# Mutating an antibody Fv against arginine–tRNA ligase

The target was arginine–tRNA ligase from the Terrabacteria group.

Target sequence: MQYAHARICSILRKAAAEAGIEDWEALSPDELAAKLNLDDAKLELLTHESELALMKAIDGFTDLVAGAARDRAPFRLTHYAQDLAGLFHSFYTNCRVLGEEAELTKARLALVDAARINLAQTLGLLGVSAPAVM

Starting Fv, with the heavy chain (HC) and light chain (LC) each numbered sequentially: VH: QLQLQESGPGLVKPSETLTLTCTVSGGSIINSSYVWVWIRQPPGKGLEWIGHIAYSGDADYNPSLKSRVTVSVDTSKNQFSLKLNSVAATDTALYYCARQPHPSKEDVDEIWGQGTLVTVSS VL: QSALTQPASVSGSPGQSITISCTGTSSDPQEIDDVSWYQQHPGKAPELMIYKDSKRPSGVSDRFSGSKSGNTASLTISGLQAEDEADYYCSSLIGLDTLVFGGGTKLTVL

Predicted complex (target, then binder):
Amino acid sequence: MQYAHARICSILRKAAAEAGIEDWEALSPDELAAKLNLDDAKLELLTHESELALMKAIDGFTDLVAGAARDRAPFRLTHYAQDLAGLFHSFYTNCRVLGEEAELTKARLALVDAARINLAQTLGLLGVSAPAVM
Amino acid sequence: QLQLQESGPGLVKPSETLTLTCTVSGGSIINSSYVWVWIRQPPGKGLEWIGHIAYSGDADYNPSLKSRVTVSVDTSKNQFSLKLNSVAATDTALYYCARQPHPSKEDVDEIWGQGTLVTVSS
Amino acid sequence: QSALTQPASVSGSPGQSITISCTGTSSDPQEIDDVSWYQQHPGKAPELMIYKDSKRPSGVSDRFSGSKSGNTASLTISGLQAEDEADYYCSSLIGLDTLVFGGGTKLTVL
């Protein structure tokens, strides 16, 4: 999961380098996403089954967190992170991110960034929960 | 001078479980900059990645071994371990532990143990 | 069979340059990434020569260089020396969380 997160960040760095973004090596993942202008991506271009499955898992995150907190079941967050990483793997092995038509590449990069954010938030919540249990 | 040392049995019987331990000295296993890795090399053959683990317990495995392998970490002993179930002659190999930088890190300080030979024989 | 294909052997004369290839399968559009190269002398643990496709660790000679184009990575050794005779392995991240080694290449210096 931490390994998967780092791999996703590497995809964003490659995209920034290909786009000619200055000093991309020194930028944080959030700064890279901002410079790539991912907020205006056309997400309706994401039609492959692996893209849709990953988007569905990202959309379900808020409800999962609320349920895990309500039921005091932090292991659900661990399972979610594993499932999300697996769904990202399926997406990444079936869908070319870089080197497609510009709007499709932008949409796929937006999906990459959303997965990154969800993994980071999930790992952050698990780190906070681990010190509280000790 | 961080060092890694593999330890465990040199001989294991078929169908039994192989357990190896890697002891980390001269540095802490509790380090988010690195992952802790198991690799093996059958005699006269190439390198095979077995799996890796972060100090948090987050692990990934070679798909061909995933059903039989577990990697674990014991931060209180500064160690990480490999467990391989149901061994066969094809599991005879030199087993290495290693420290690899986390993919998010630009700095490289990859360190390998010396390796330990494990033979699977009746 | 390994997901990374290397030639079984390569050879060169002292002072020449040689290149070792490492090719992923065409079934994965982003199959190879974060390629490393390792040198292994007999009886020794592998030593990292190149990481992240083209970077050299401190202490590794600049005679060693790495590159990647498409689904093929290359290790080039210039100014070939007798001590370069060894086995060479590439490794790559495959997908998100899988590391794979190539089958290895035996370099002979004639």

All structures and binding outcomes described here were predicted by computer rather than measured.

## Mutant 1: LC D28S

LC D28, in CDR-L1, only grazed target Y92. When LC D28S was made, predicted binding went up sharply, and this mutant became the parent.

The serine made no lasting contact with the target. Elsewhere, HC D58 and HC H102 lost their hydrogen bonds to the backbone of target Q2, and HC D58 stopped packing against target M1. These contacts did not explain the gain, although removing a carboxylate may have eased repulsion within an acidic loop.

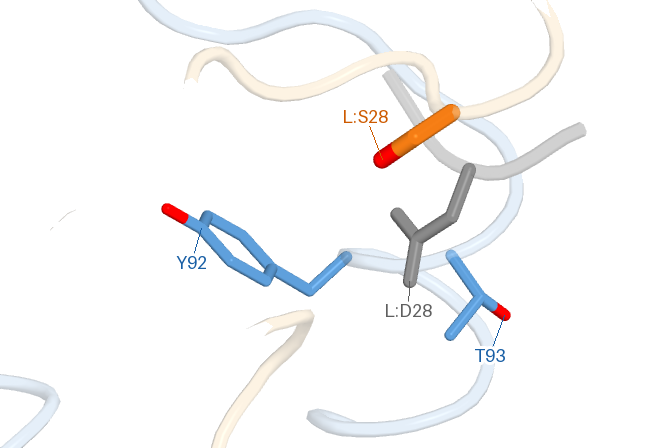
LC D28S is shown with the old side chain in gray, the new one in orange, and target Y92 and T93 in blue. Only one of the repeated predictions is pictured each time, with dashes for its possible hydrogen bonds; the text follows the consensus of the predictions, so the two can differ.

## Mutant 2: HC D58E and HC S104D

HC D58, in CDR-H2, hydrogen-bonded to the backbone of target M1, while HC S104, in CDR-H3, brushed target A6. Carrying HC D58E and HC S104D, the binder was predicted to attach more firmly, and both mutations were kept.

HC E58 bonded to the backbone of target Q2 as well as M1, and lay against M1. HC D104 and HC P103 settled against target A6, and HC E106 gained a salt bridge with target R13. The longer glutamate probably reached the free backbone amides at the start of the target helix more easily, but neither mutation was tested alone, so the credit could not be divided.

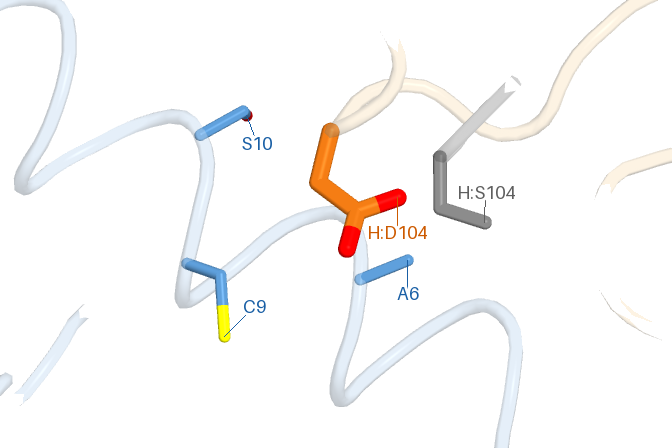
HC S104D is shown with target A6, C9 and S10.

## Mutant 3: LC L96I

LC L96, in CDR-L3, rested against target R7, F88 and H89. There was reason to expect that LC L96I made binding much weaker, and the parent was retained.

The isoleucine kept those neighbors and added target Y3, A4 and Y92. However, HC P103 lost its packing with target A6 and R7, as did HC E106 with target R13. Isoleucine branches at its β-carbon, and bulk so near the backbone may have shifted the Fv enough to loosen CDR-H3.

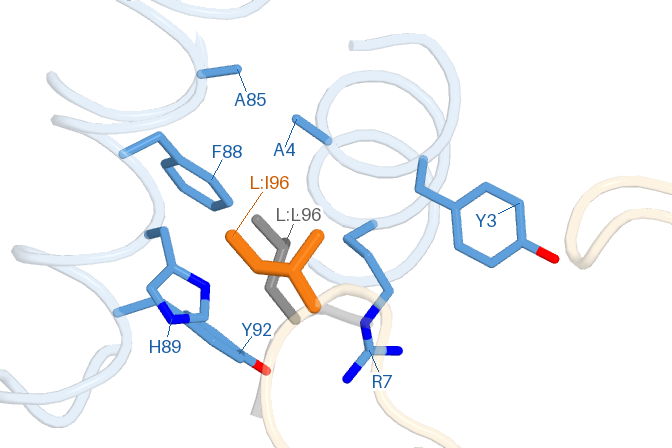
LC L96I is shown with target Y3, A4, R7, F88, H89 and Y92.

## Mutant 4: HC D104Q

HC D104 lay against target A6, and HC D104Q replaced this acid with a longer, neutral amide. Compared with the parent, predicted binding was far weaker, so the aspartate stayed.

The mutant could not be placed reliably on the target, leaving no new contacts to interpret. The negative charge may have mattered because this loop faced a target helix bearing R7 and R13. Opposite charges can attract even without forming a salt bridge.

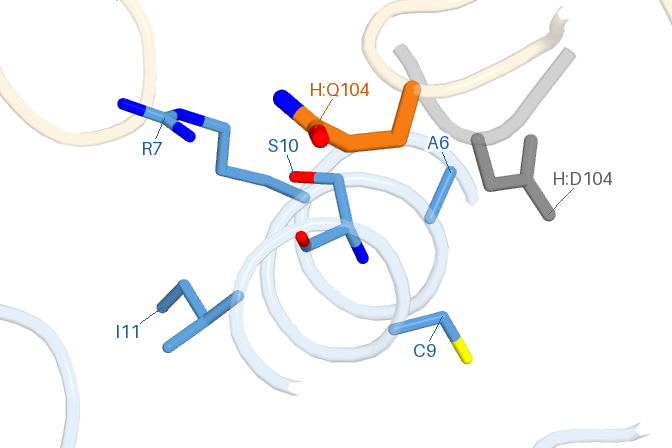
HC D104Q is overlaid on the parent's pose beside target A6, R7, C9, S10 and I11.

## Mutant 5: LC E31D

LC E31, in CDR-L1, formed a salt bridge with target R96. For the LC E31D mutant, the modelled interface bound better, and the mutation was carried forward.

The aspartate preserved the bridge. In addition, LC P29 gained a backbone hydrogen bond to target R96, and LC D53 paired with target K14. The shorter side chain may have drawn the loop closer while giving up less flexibility on binding.

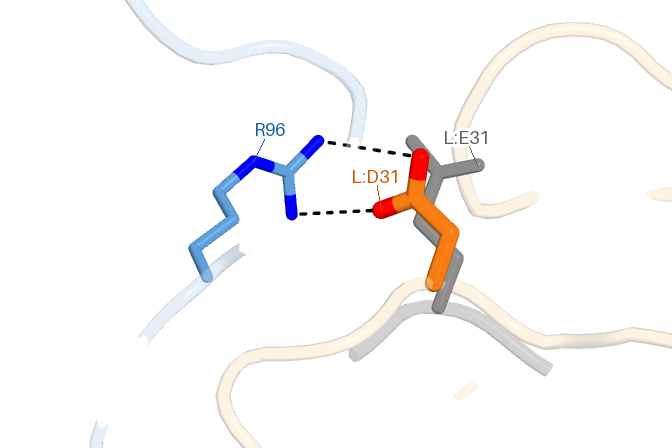
LC E31D is shown with target R96.

## Mutant 6: HC A54L

HC A54, in CDR-H2, had no consistent contact with the target. When HC A54L was made, predicted binding stayed about level, and the parent was unchanged.

The leucine reached target Q2 and Y3, while LC L96 picked up target Y92. Any benefit from the extra packing was perhaps offset by the cost of fitting a larger side chain.

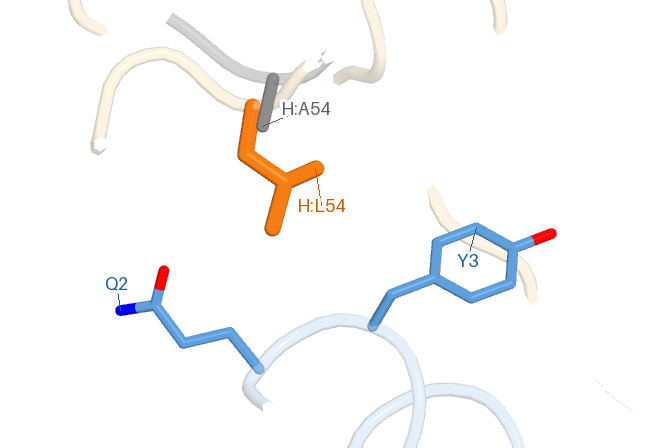
HC A54L is shown with target Q2 and Y3.

## Mutant 7: LC D33E

LC D33, in CDR-L1, made salt bridges with target R7 and K14. Carrying LC D33E, the binder was expected to attach less firmly, and the mutation was dropped.

The glutamate held target R7 and hydrogen-bonded to target Y92, but neither it nor LC D53 paired with target K14 any longer. HC E106 also lost packing with target R13 and W24. The charge was unchanged, so the extra methylene probably moved the carboxylate away from a spot where it could serve both basic residues.

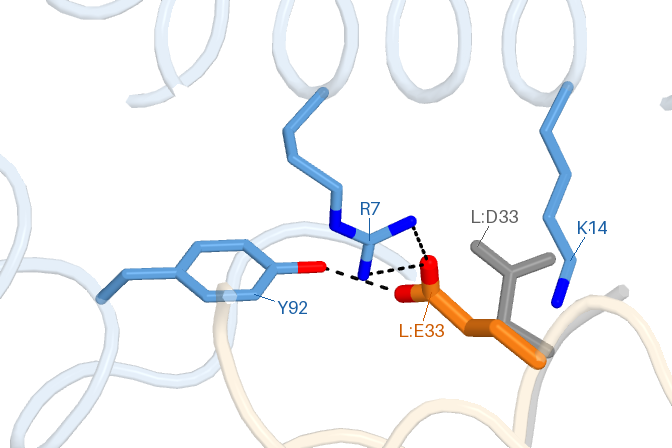
LC D33E is shown with target R7, K14 and Y92.

## Mutant 8: HC H102M

HC H102, in CDR-H3, sat against target Y3 and A6. There was reason to expect that HC H102M made binding stronger, and this mutant became the parent.

The methionine kept those contacts and extended to target Q2, while HC D104 gained contact with target S10. A flexible, nonpolar side chain probably followed the helix surface better than a rigid, polar ring, and cost less to remove from water.

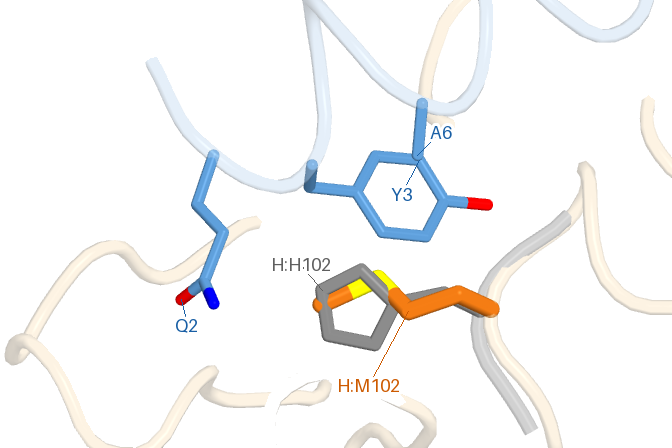
HC H102M is shown with target Q2, Y3 and A6.

## Mutant 9: HC P103V

The next residue, HC P103, touched target Y3, A6 and R7. Set against the parent, HC P103V was roughly equivalent in predicted binding and was not adopted.

The valine covered the same residues plus target S10, and LC D33 gained packing with target K14. Meanwhile, HC D104 lost target C9, and LC D53 lost its bridge to target K14. The gains and losses seemed to cancel, suggesting that the proline ring was not essential.

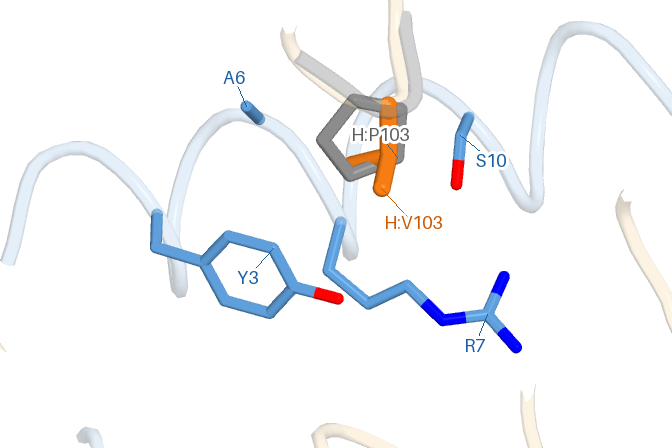
HC P103V is shown with target Y3, A6, R7 and S10.

## Mutant 10: HC D104E

HC D104 now lay against target A6, C9 and S10. For the HC D104E mutant, the modelled interface bound about as well as before, and the parent was kept.

The glutamate retained these contacts and added a backbone hydrogen bond with target R13, while LC D97 came against target Y3. Glutamate resembles glutamine in size, so the contrast with HC D104Q, though made in an earlier parent, suggested that charge mattered more than length here.

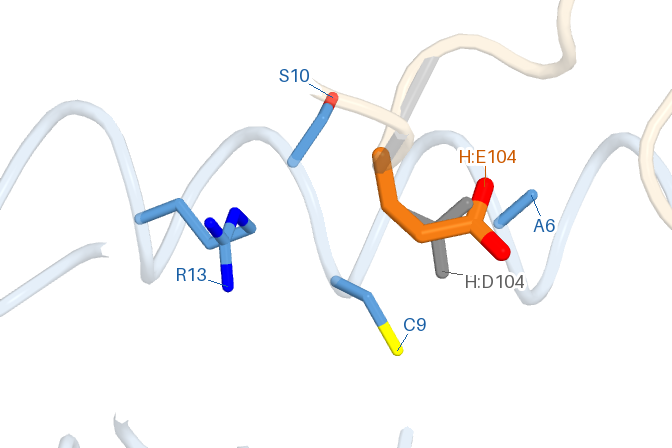
HC D104E is shown with target A6, C9, S10 and R13.

## Mutant 11: HC S56I and LC D97Y

HC S56, in CDR-H2, hydrogen-bonded to target Q2, and LC D97, in CDR-L3, skimmed target Y3 and H89. When HC S56I and LC D97Y were made together, predicted binding hardly moved, and neither was kept.

The isoleucine traded the hydrogen bond for packing against target Q2, and the tyrosine leaned on target Y3, A4 and H89. LC D33 gained packing with target K14, while HC D104 lost target S10. Both mutations may have been neutral, or their effects may have been opposed.

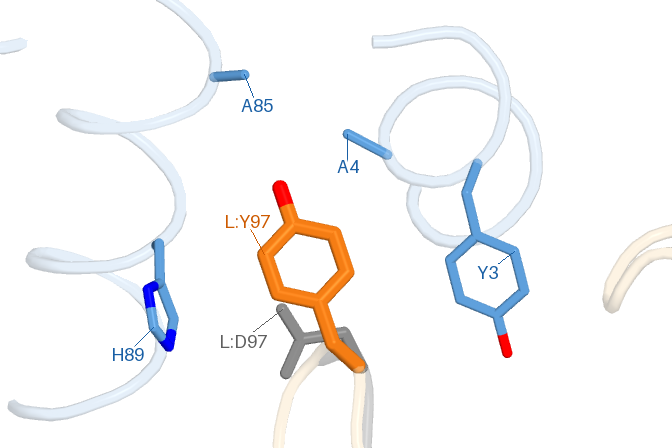
LC D97Y is shown with target Y3, A4, A85 and H89.

## Mutant 12: HC S32L and LC D53L

HC S32, in CDR-H1, just reached target Q2, whereas LC D53, in CDR-L2, formed a salt bridge with target K14. Carrying HC S32L and LC D53L, the binder was predicted to attach less firmly, so the parent stood.

Neither leucine stayed in contact with the target. Other contacts rearranged: among them, LC D34 gained a bridge to target R7, while HC D104 lost target C9 and LC P29 lost target T93. The missing LC D53 bridge was a plausible cause, but the mutations were not separated, and HC P103V had lost that bridge without a net penalty.

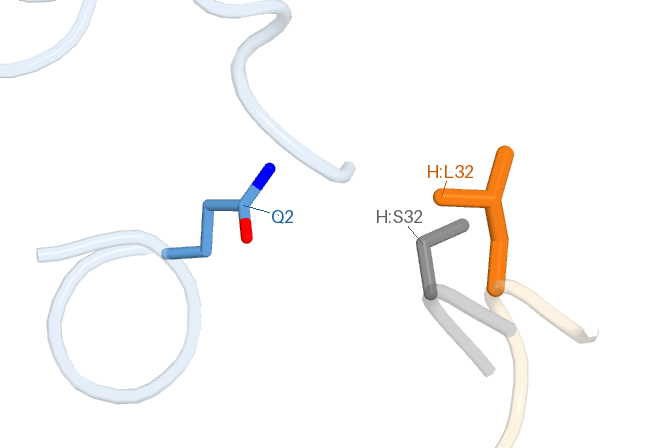
HC S32L is shown with target Q2.

## Mutant 13: LC L96Y

LC L96 now contacted target R7, F88, H89 and Y92 and made a backbone hydrogen bond to that arginine. LC L96Y was expected to make binding neither clearly stronger nor weaker, and leucine was retained.

The tyrosine preserved all these interactions and added target A4. Since this larger ring was tolerated, the earlier result with isoleucine probably reflected branching near the backbone rather than overall size.

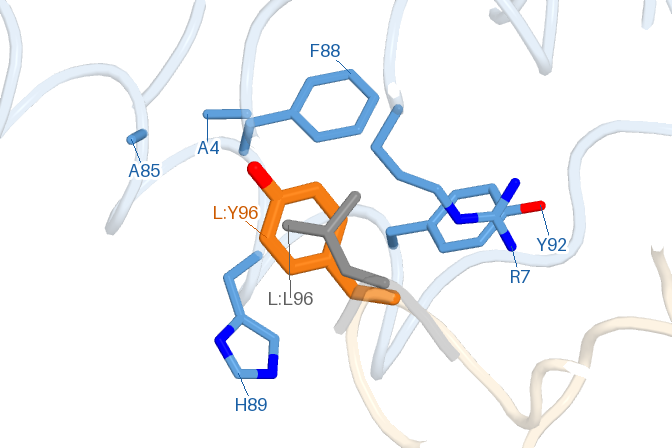
LC L96Y is shown with target A4, R7, A85, F88, H89 and Y92.

## Mutant 14: LC D97T

LC D97 made only glancing contact with target Y3 and H89. Relative to the parent, LC D97T gave about equivalent predicted binding and was not carried forward.

The threonine rested against target Y3. Together with the tyrosine in mutant 11, this suggested that the position contributed little and did not need its charge.

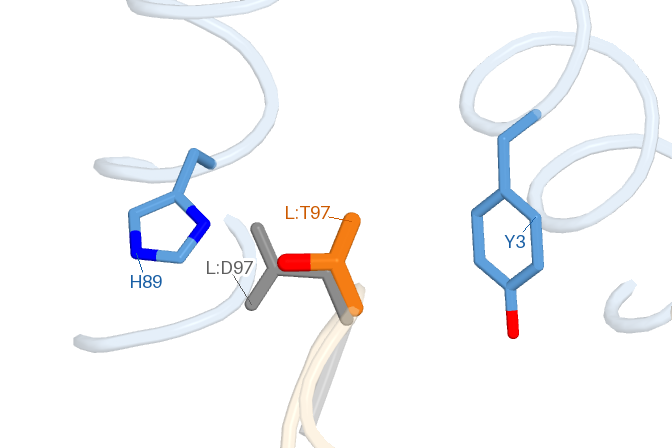
LC D97T is shown with target Y3 and H89.

## The final design and what the predictions favored

The best design was mutant 8, which combined LC D28S, LC E31D, HC D58E, HC H102M and HC S104D. It was predicted to bind far better than the starting Fv, and its interface was modelled with confidence.

Final sequence: VH: QLQLQESGPGLVKPSETLTLTCTVSGGSIINSSYVWVWIRQPPGKGLEWIGHIAYSGEADYNPSLKSRVTVSVDTSKNQFSLKLNSVAATDTALYYCARQPMPDKEDVDEIWGQGTLVTVSS VL: QSALTQPASVSGSPGQSITISCTGTSSSPQDIDDVSWYQQHPGKAPELMIYKDSKRPSGVSDRFSGSKSGNTASLTISGLQAEDEADYYCSSLIGLDTLVFGGGTKLTVL

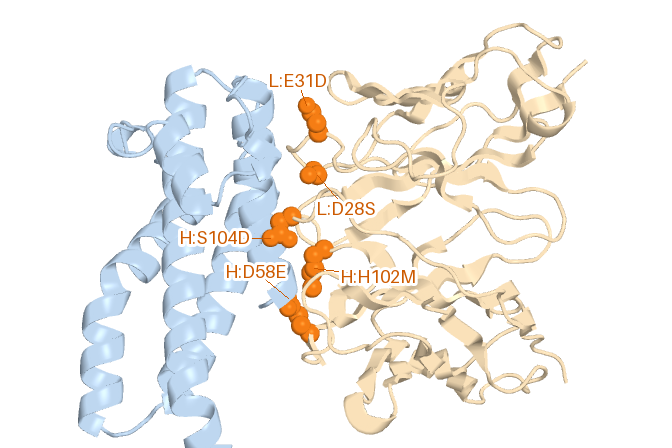
The final complex is shown with the target in pale blue, the binder in pale orange, and the side chains that differ from the start as orange spheres.

The predictions favored acidic side chains facing the target's basic residues: LC D31 at target R96, LC D33 at target R7 and K14, LC D53 at target K14, and HC E106 at target R13. Aspartate was preferred to glutamate at LC 31 and LC 33, whereas either acid served at HC 104. HC E58 engaged the backbone of target M1 through A4, although its contribution was never isolated.

Packing carried much of the remaining interface. Around target Y3 and A6, the predictions favored methionine at HC 102 and accepted proline or valine at HC 103. The patch formed by target R7, F88, H89 and Y92 accepted leucine or tyrosine at LC 96.

The predictions argued most strongly against aspartate in place of serine at LC 28, β-branched isoleucine at LC 96, and neutral glutamine at HC 104. Extra packing at HC 54 or LC 97 brought no predicted benefit, so well-placed charge and side-chain shape appeared to matter more to this target than added contact alone.